Scientist: What is the target, and where does the binder sit?

Colleague: It is a bacterial diphthine--ammonia ligase. A 66-residue, three-helix minibinder lies against a site built from helices, strands and loops, with aromatic side chains beside an acidic stretch. All structures and effects on binding here come from calculation, not experiment.

Scientist: The target sequence is: MNKYQGRKFVASYSGGKDSILAIYRAIKLGMKPVTLIITYNIDMERSWFHGIPGDLLNEVSASLGIPIKLIKTSAKDYATNFEMELKIQKENGAEVCVFGDIDLEEHLQWCTARCDEAGIEAFFPLWQEDRKALVKEFIDNGFTANISVVDTDRLSKKHLGMTLSPETVASITSEGADACGENGEYHTFVSDGPLFRTPVSFCYGDMVKNGQYAILPIKKN

The starting binder is: KRELLYHIMYVGRQAYGFFLHDEKKSKELKAILETLKDYKANFDEVTEEELEEIRETLIEVVFGKN

Computed backbone of the complex, before any changes:
């Protein structure tokens, strides 16, 4: 038995492949998910991560069978409101907060500090693992992710809207981009896979170009 | 001092991703993130005053009106 078997967790959910893979690994260790948390901009009515609209987050929650709690915050209160939510989750029985960070030290330190303040354990199941191996694991386990943001200085926009696959990953790395998109080369939205009771139905808004970025906004069908 | 830097970097990255569709804000946020990258690389030479200044700049970009 590993030290995480049976422990209840909340997870920082972004909508992207890394947060979903981290949740998956925690469940495979025998941990029990109680809530997913995501920071949410009240004024713009979408998540801070990837700009996911609230109605689409409801569909994700229904498909995963895990509640999603919005941490309503601004840039000023970001840390405080995150800590307050972690304290609530601890009071409701969560022992661990799971994060999908891979190797950005400043993110690990920030997340750990929030957990320390709330008295909950931070867990980074993907920390310092090989980026190509993580993407392969994600795909091999049957997750479906679509590329919704591309940094066109690093990766050609032809990848926008593509489903992540061995072929897509090979195309990404052939252009010299990071296979995981950890440097912001691309962002994904995950709609299906082992954790999902049914695929999450979504559609795209009109493509937005902003300097080097090409963006397909994601919307509820 | 280091905790403050990492806080500003974390929040700045979230804001940058959030405002990618806003040409003006994203350009300003990118400039802030590049400065923070330099601060991290030369951390021993960064002052608390410089960190507070860039934190205020970040907040002004996110909440500022044009």
């Amino acid at each position: 038995m590993n030290k995480y078997q049976g422990r209840k967790f909340v997870a920082s959910y972004s909508g992207g492949k890394d947060s979903i893979l981290a949740i998956y690994r925690a469940i495979k260790l025998g941990m029990k998910p109680v809530t997913l948390i995501i920071t949410y901009n009240i004024d713009m009515e979408r998540s801070w991560f990837h700009g996911i609209p609230g109605d689409l987050l409801n569909e994700v929650s229904a498909s995963l069978g895990i509640p999603i709690k919005l941490i309503k915050t601004s840039a000023k209160d970001y840390a405080t409101n995150f800590e307050m939510e972690l304290k609530i989750q601890k009071e409701n029985g969560a022992e661990v907060c799971v994060f999908g960070d891979i190797d950005l030290e400043e993110h690990l330190q920030w997340c750990t500090a929030r957990c320390d303040e709330a008295g909950i354990e931070a867990f980074f199941p993907l920390w310092q693992e090989d980026r190509k191996a993580l993407v392969k694991e994600f795909i091999d386990n049957g997750f479906t992710a679509n590329i919704s943001v591309v940094d066109t200085d690093r990766l050609s926009k032809k990848h926008l809207g593509m489903t992540l696959s061995p072929e897509t990953v090979a195309s990404i790395t052939s252009e010299g981009a990071d296979a995981c998109g950890e440097n912001g080369e691309y962002h994904t939205f995950v709609s299906d896979g082992p954790l999902f009771r049914t695929p999450v139905s979504f559609c795209y808004g009109d493509m937005v170009k902003n300097g080097q970025y090409a963006i397909l906004p994601i919307k509820k069908n | 001092k280091r905790e403050l830097l990492y806080h500003i970097m974390y929040v700045g990255r979230q804001a940058y991703g959030f405002f990618l569709h806003d040409e003006k804000k994203s350009k300003e946020l990118k400039a802030i993130l590049e400065t923070l990258k330099d601060y991290k690389a030369n951390f021993d030479e960064v002052t608390e005053e410089e960190l507070e200044e860039i934190r205020e700049t970040l907040i002004e970009v996110v909440f500022g009106k044009n």

Each trial is compared with the reference, the best design so far. What about phenylalanine in place of the binder's Tyr10?

Colleague: Tyr10, on the first helix, rests against the target's Tyr78, His107 and Trp110. Predicted binding is essentially unchanged, so the reference stays. Phenylalanine keeps those neighbors, suggesting that the hydroxyl adds little.

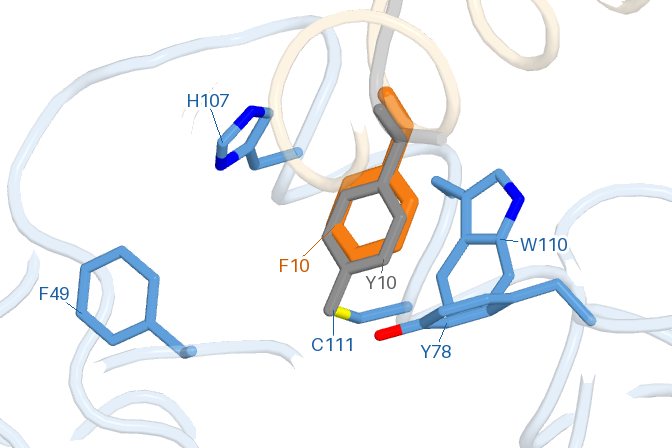
Phenylalanine (orange) in place of Tyr10 (gray), with target residues including Tyr78, His107 and Trp110 in blue. In every panel, a dashed line is a polar contact in that particular model; some don't hold up in repeat predictions, and the text doesn't count them.

Scientist: And methionine in place of Tyr10, among those same rings?

Colleague: That ranks worse. Its placement is uncertain, but this aromatic patch probably prefers a flat ring to a flexible chain.

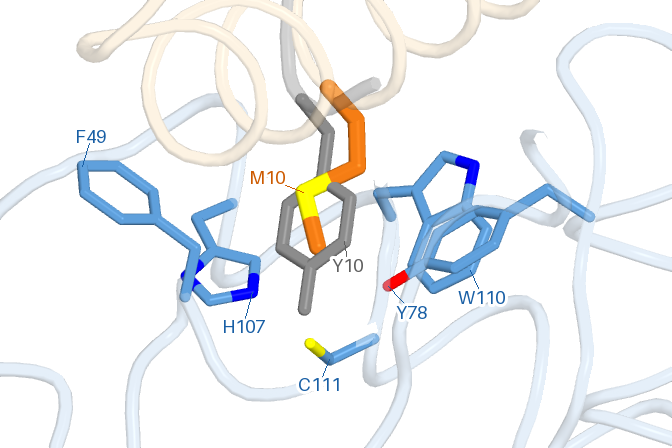
Methionine in place of Tyr10, with target Tyr78, His107 and Trp110.

Scientist: What does aspartate in place of Glu34 do?

Colleague: Glu34, on the second helix, has no consistent partner on the target. The calculation is indifferent, and glutamate stays. Aspartate finds no partner either, which may explain the tolerance.

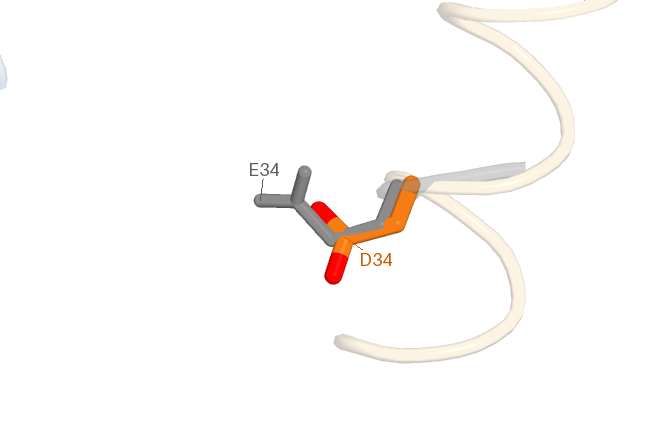
Aspartate in place of Glu34, with no target residue near enough to draw.

Scientist: How about asparagine in place of His7?

Colleague: His7, on the first helix, lies against the target's Trp110 and hydrogen-bonds to it. Predicted binding is reduced. No reliable pose emerges, though asparagine plausibly cannot reproduce the ring's packing.

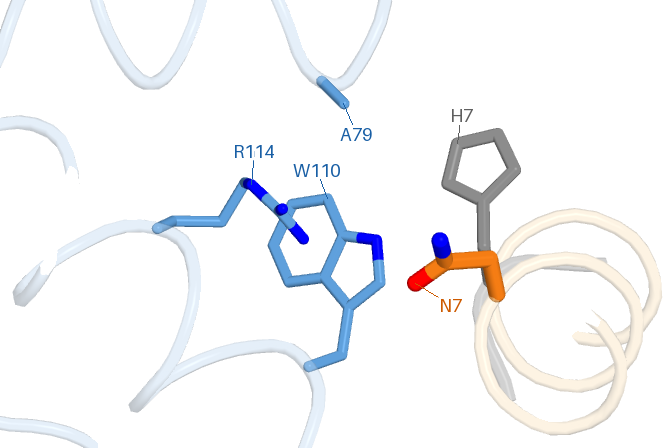
Asparagine in place of His7, with target Ala79, Trp110 and Arg114.

Scientist: Suppose that substitution comes with phenylalanine in place of Tyr16 and proline in place of Glu23.

Colleague: Besides His7 meeting Trp110, the binder's Tyr16 touches and hydrogen-bonds to target Tyr213, while Glu23, on the second helix, grazes target Asn210. The combination is disfavored by the calculation. Its geometry is uncertain, and since Asn7 ranks worse alone, the other substitutions cannot be judged.

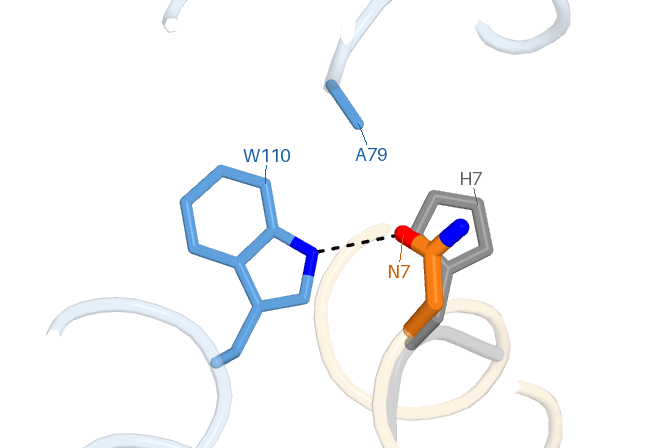
Asparagine in place of His7 within the combination, with target Ala79 and Trp110.

Scientist: What happens with asparagine in place of Gly17?

Colleague: Gly17, on the first helix, makes no lasting target contact. Predicted binding is improved, and this becomes the reference. Asn17 reaches the target's His187, probably filling space that glycine leaves empty. Elsewhere, binder Lys40 gains a salt bridge to target Glu105, although some other contacts lapse.

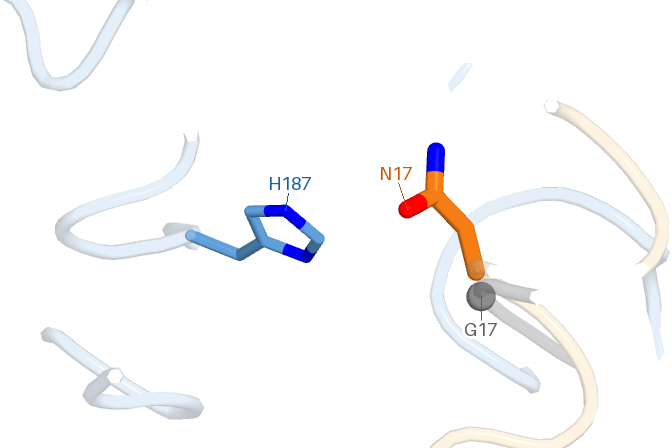
Asparagine in place of Gly17, with target His187.

Scientist: And leucine in place of His21?

Colleague: This loop histidine hydrogen-bonds to the target's Arg46 and, through its backbone, to Asn210. The design ranks worse. Leucine settles against target Val208 and Ile215 instead, and that nonpolar contact apparently does not repay the lost hydrogen bonds.

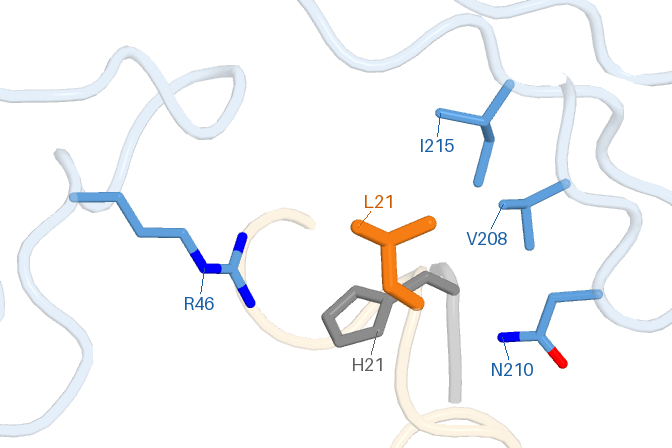
Leucine in place of His21, with target Arg46, Val208, Asn210 and Ile215.

Scientist: What about asparagine in place of Glu23?

Colleague: In this reference, Glu23 leans on the target's Asn210 and makes a backbone hydrogen bond to it. The calculation disfavors the substitution. Asparagine still touches Asn210, but the backbone bonds from binder positions 21 and 23 disappear, perhaps because the loop shifts.

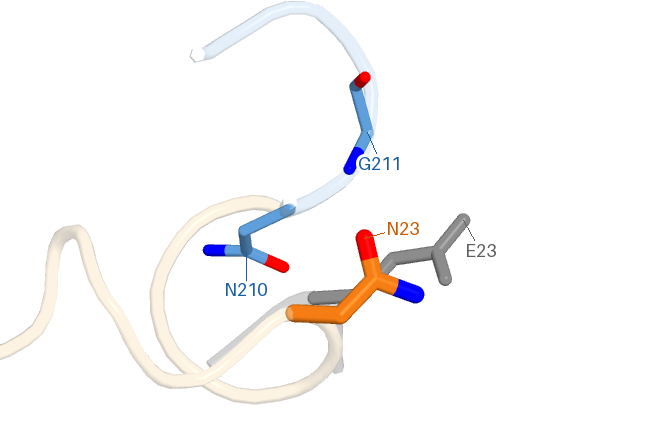
Asparagine in place of Glu23, with target Asn210 and Gly211.

Scientist: How does aspartate in place of Gln14 fare?

Colleague: Gln14, on the first helix, lies against the target's Phe49 and Tyr78. Predicted binding is reduced. Aspartate retains only Phe49, and binder Val11 loses target Ala75. A short, charged side chain is probably costly to strip of water beside these rings.

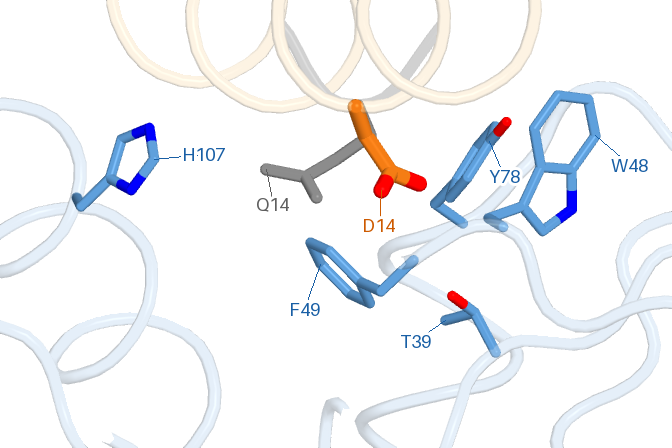
Aspartate in place of Gln14, with target Trp48, Phe49 and Tyr78.

Scientist: And glutamate in place of Phe63?

Colleague: Phe63, on the third helix, rests on the target's Ser74 and Lys76. The design ranks far better and becomes the reference. Glutamate hydrogen-bonds to Ser74 and the backbone of Ala75. This target loop offers hydroxyl and amide donors, which likely suit a carboxylate better than a phenyl ring.

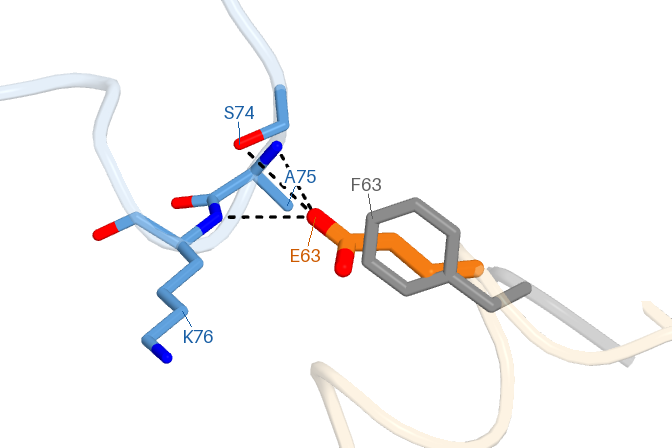
Glutamate in place of Phe63, with target Ser74, Ala75 and Lys76.

Scientist: What about arginine in place of Gln14, with valine in place of both Phe18 and Ile59?

Colleague: Gln14 now touches target Phe49. Phe18, on the first helix, spreads across Asn41, Met44, Arg46, Ser47 and Trp48, and Ile59, on the third, meets Lys76. Together the substitutions rank worse. Arg14 adds target Trp48 and Tyr78, but Val18 covers less, despite backbone hydrogen bonds to Arg46 and Trp48, and Val59 loses contact. Thinner packing may be responsible, though no substitution is isolated.

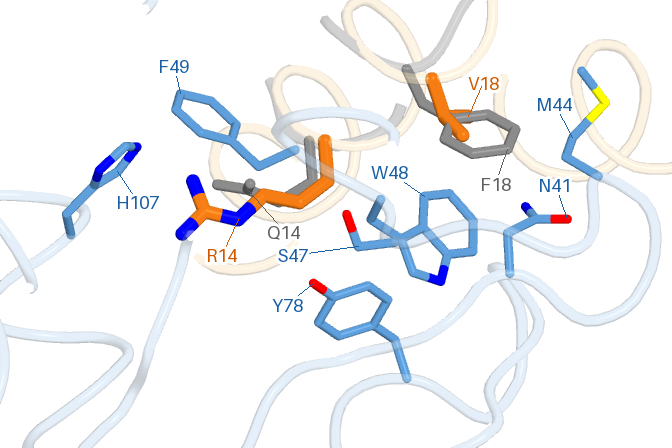
Valine in place of Phe18 and arginine in place of Gln14, with target Asn41, Met44, Trp48, Phe49 and Tyr78.

Scientist: Suppose arginine in place of Gln14 comes instead with aspartate in place of Glu3 and alanine in place of Val62.

Colleague: Gln14 again starts against Phe49. Glu3, on the first helix, forms a salt bridge with target Arg114, and Val62, on the third, touches Trp48 and Ala75. This set is favored by the calculation and becomes the reference. Arg14 spans Phe49 and Tyr78, Asp3 loses the salt bridge, and Ala62 only brushes Ala75. These contacts do not establish where the gain comes from.

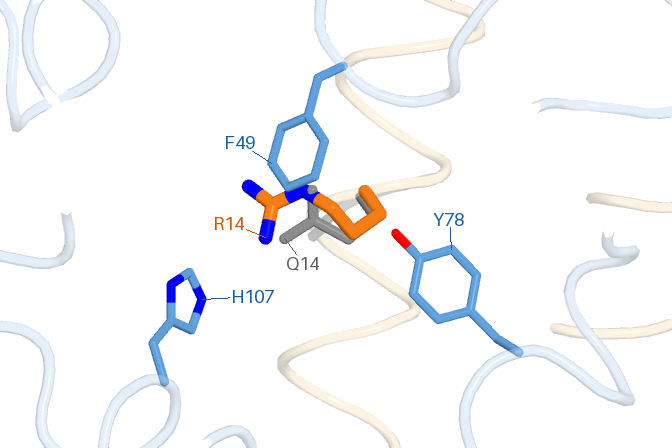
Arginine in place of Gln14, with target Phe49, Tyr78 and His107.

Scientist: What if glutamine returns in place of Arg14, against Phe49 and Tyr78?

Colleague: Predicted binding is about the same, so Arg14 stays. Glutamine reaches both rings here too. The preceding gain therefore probably owes more to Asp3, Ala62 or both than to arginine.

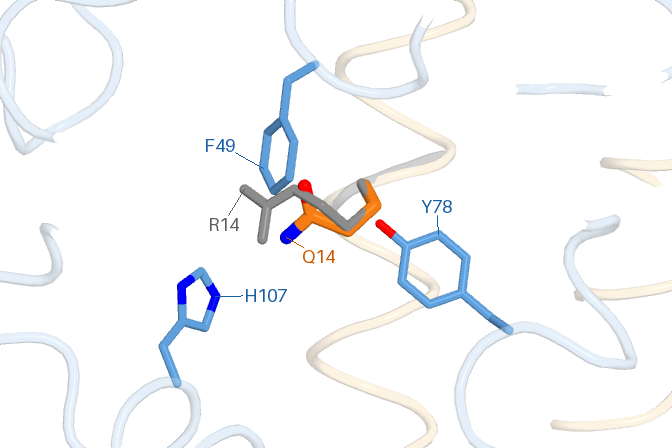
Glutamine in place of Arg14, with target Phe49, Tyr78 and His107.

Scientist: How about serine in place of Tyr6?

Colleague: Tyr6, on the first helix, lies across the target's Glu106 and Gln109. Serine ranks worse. It touches and hydrogen-bonds to Gln109 but misses Glu106, suggesting that the ring's breadth matters more than the new bond.

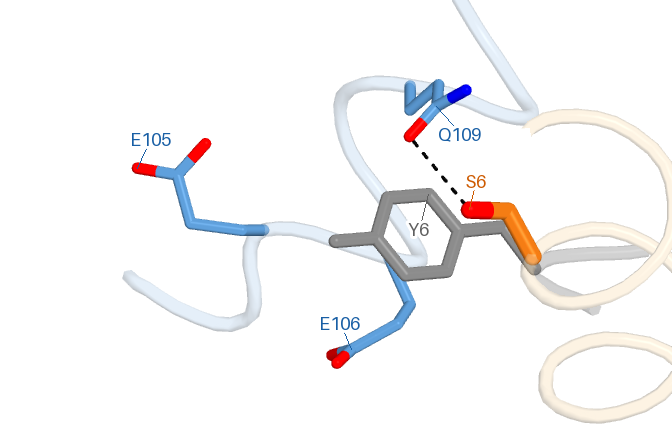
Serine in place of Tyr6, with target Glu105, Glu106 and Gln109.

Scientist: And glycine in place of Ala62?

Colleague: Ala62 has just that glancing contact with target Ala75. Predicted binding is sharply reduced. Glycine makes no stable contact, and neighboring Glu63 loses its hydrogen bond to the Ala75 backbone. Glycine's flexibility may loosen the helix that positions the carboxylate.

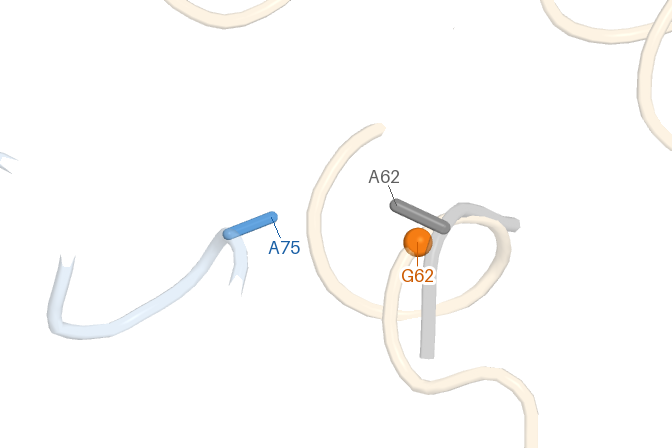
Glycine in place of Ala62, with target Ala75.

Scientist: What does aspartate in place of Glu63 do?

Colleague: Glu63 currently hydrogen-bonds to the target's Ser74 and the backbones of Ala75 and Lys76. The designs rank about equally, so glutamate stays. Aspartate keeps the backbone bonds and nestles against Ser74 and Ala75, suggesting that the carboxylate matters more than chain length.

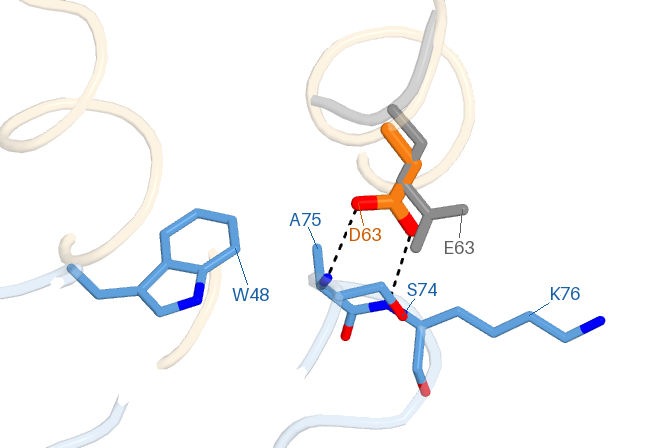
Aspartate in place of Glu63, with target Ser74, Ala75 and Lys76.

Scientist: Which design is best overall?

Colleague: The one carrying Asp3, Arg14, Asn17, Ala62 and Glu63. It ranks far better than the start, and its interface is predicted with confidence. Its sequence is: KRDLLYHIMYVGRRAYNFFLHDEKKSKELKAILETLKDYKANFDEVTEEELEEIRETLIEVAEGKN

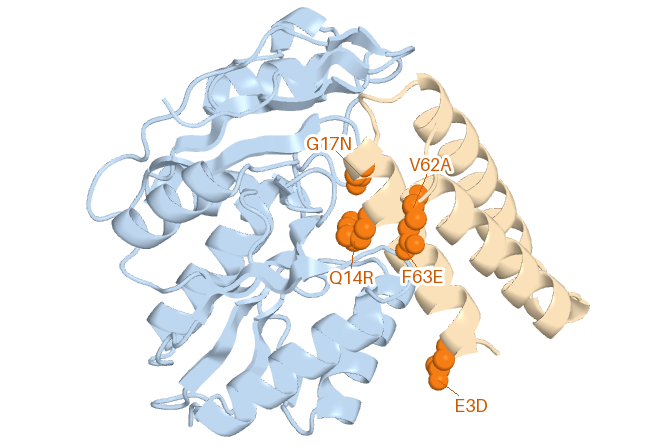
The final complex, with the target pale blue, the binder pale orange and side chains that differ from the start as orange spheres.

Scientist: So what does this target want from a binder?

Colleague: The predictions favor a first helix rich in rings: Tyr6 over target Glu106 and Gln109, His7 against Trp110, and tyrosine or phenylalanine at position 10. Phe18 also packs broadly, though its contribution is never isolated. Position 14 suits glutamine or arginine, and asparagine at 17 reaches target His187. On the third helix, they favor a carboxylate at 63 facing the target's Ser74 to Lys76 loop, with alanine beside it at 62.

They disfavor glycine at 62, aspartate at 14, the ringless replacements tried at 6, 7 and 10, and leucine at 21 or asparagine at 23 near target Asn210.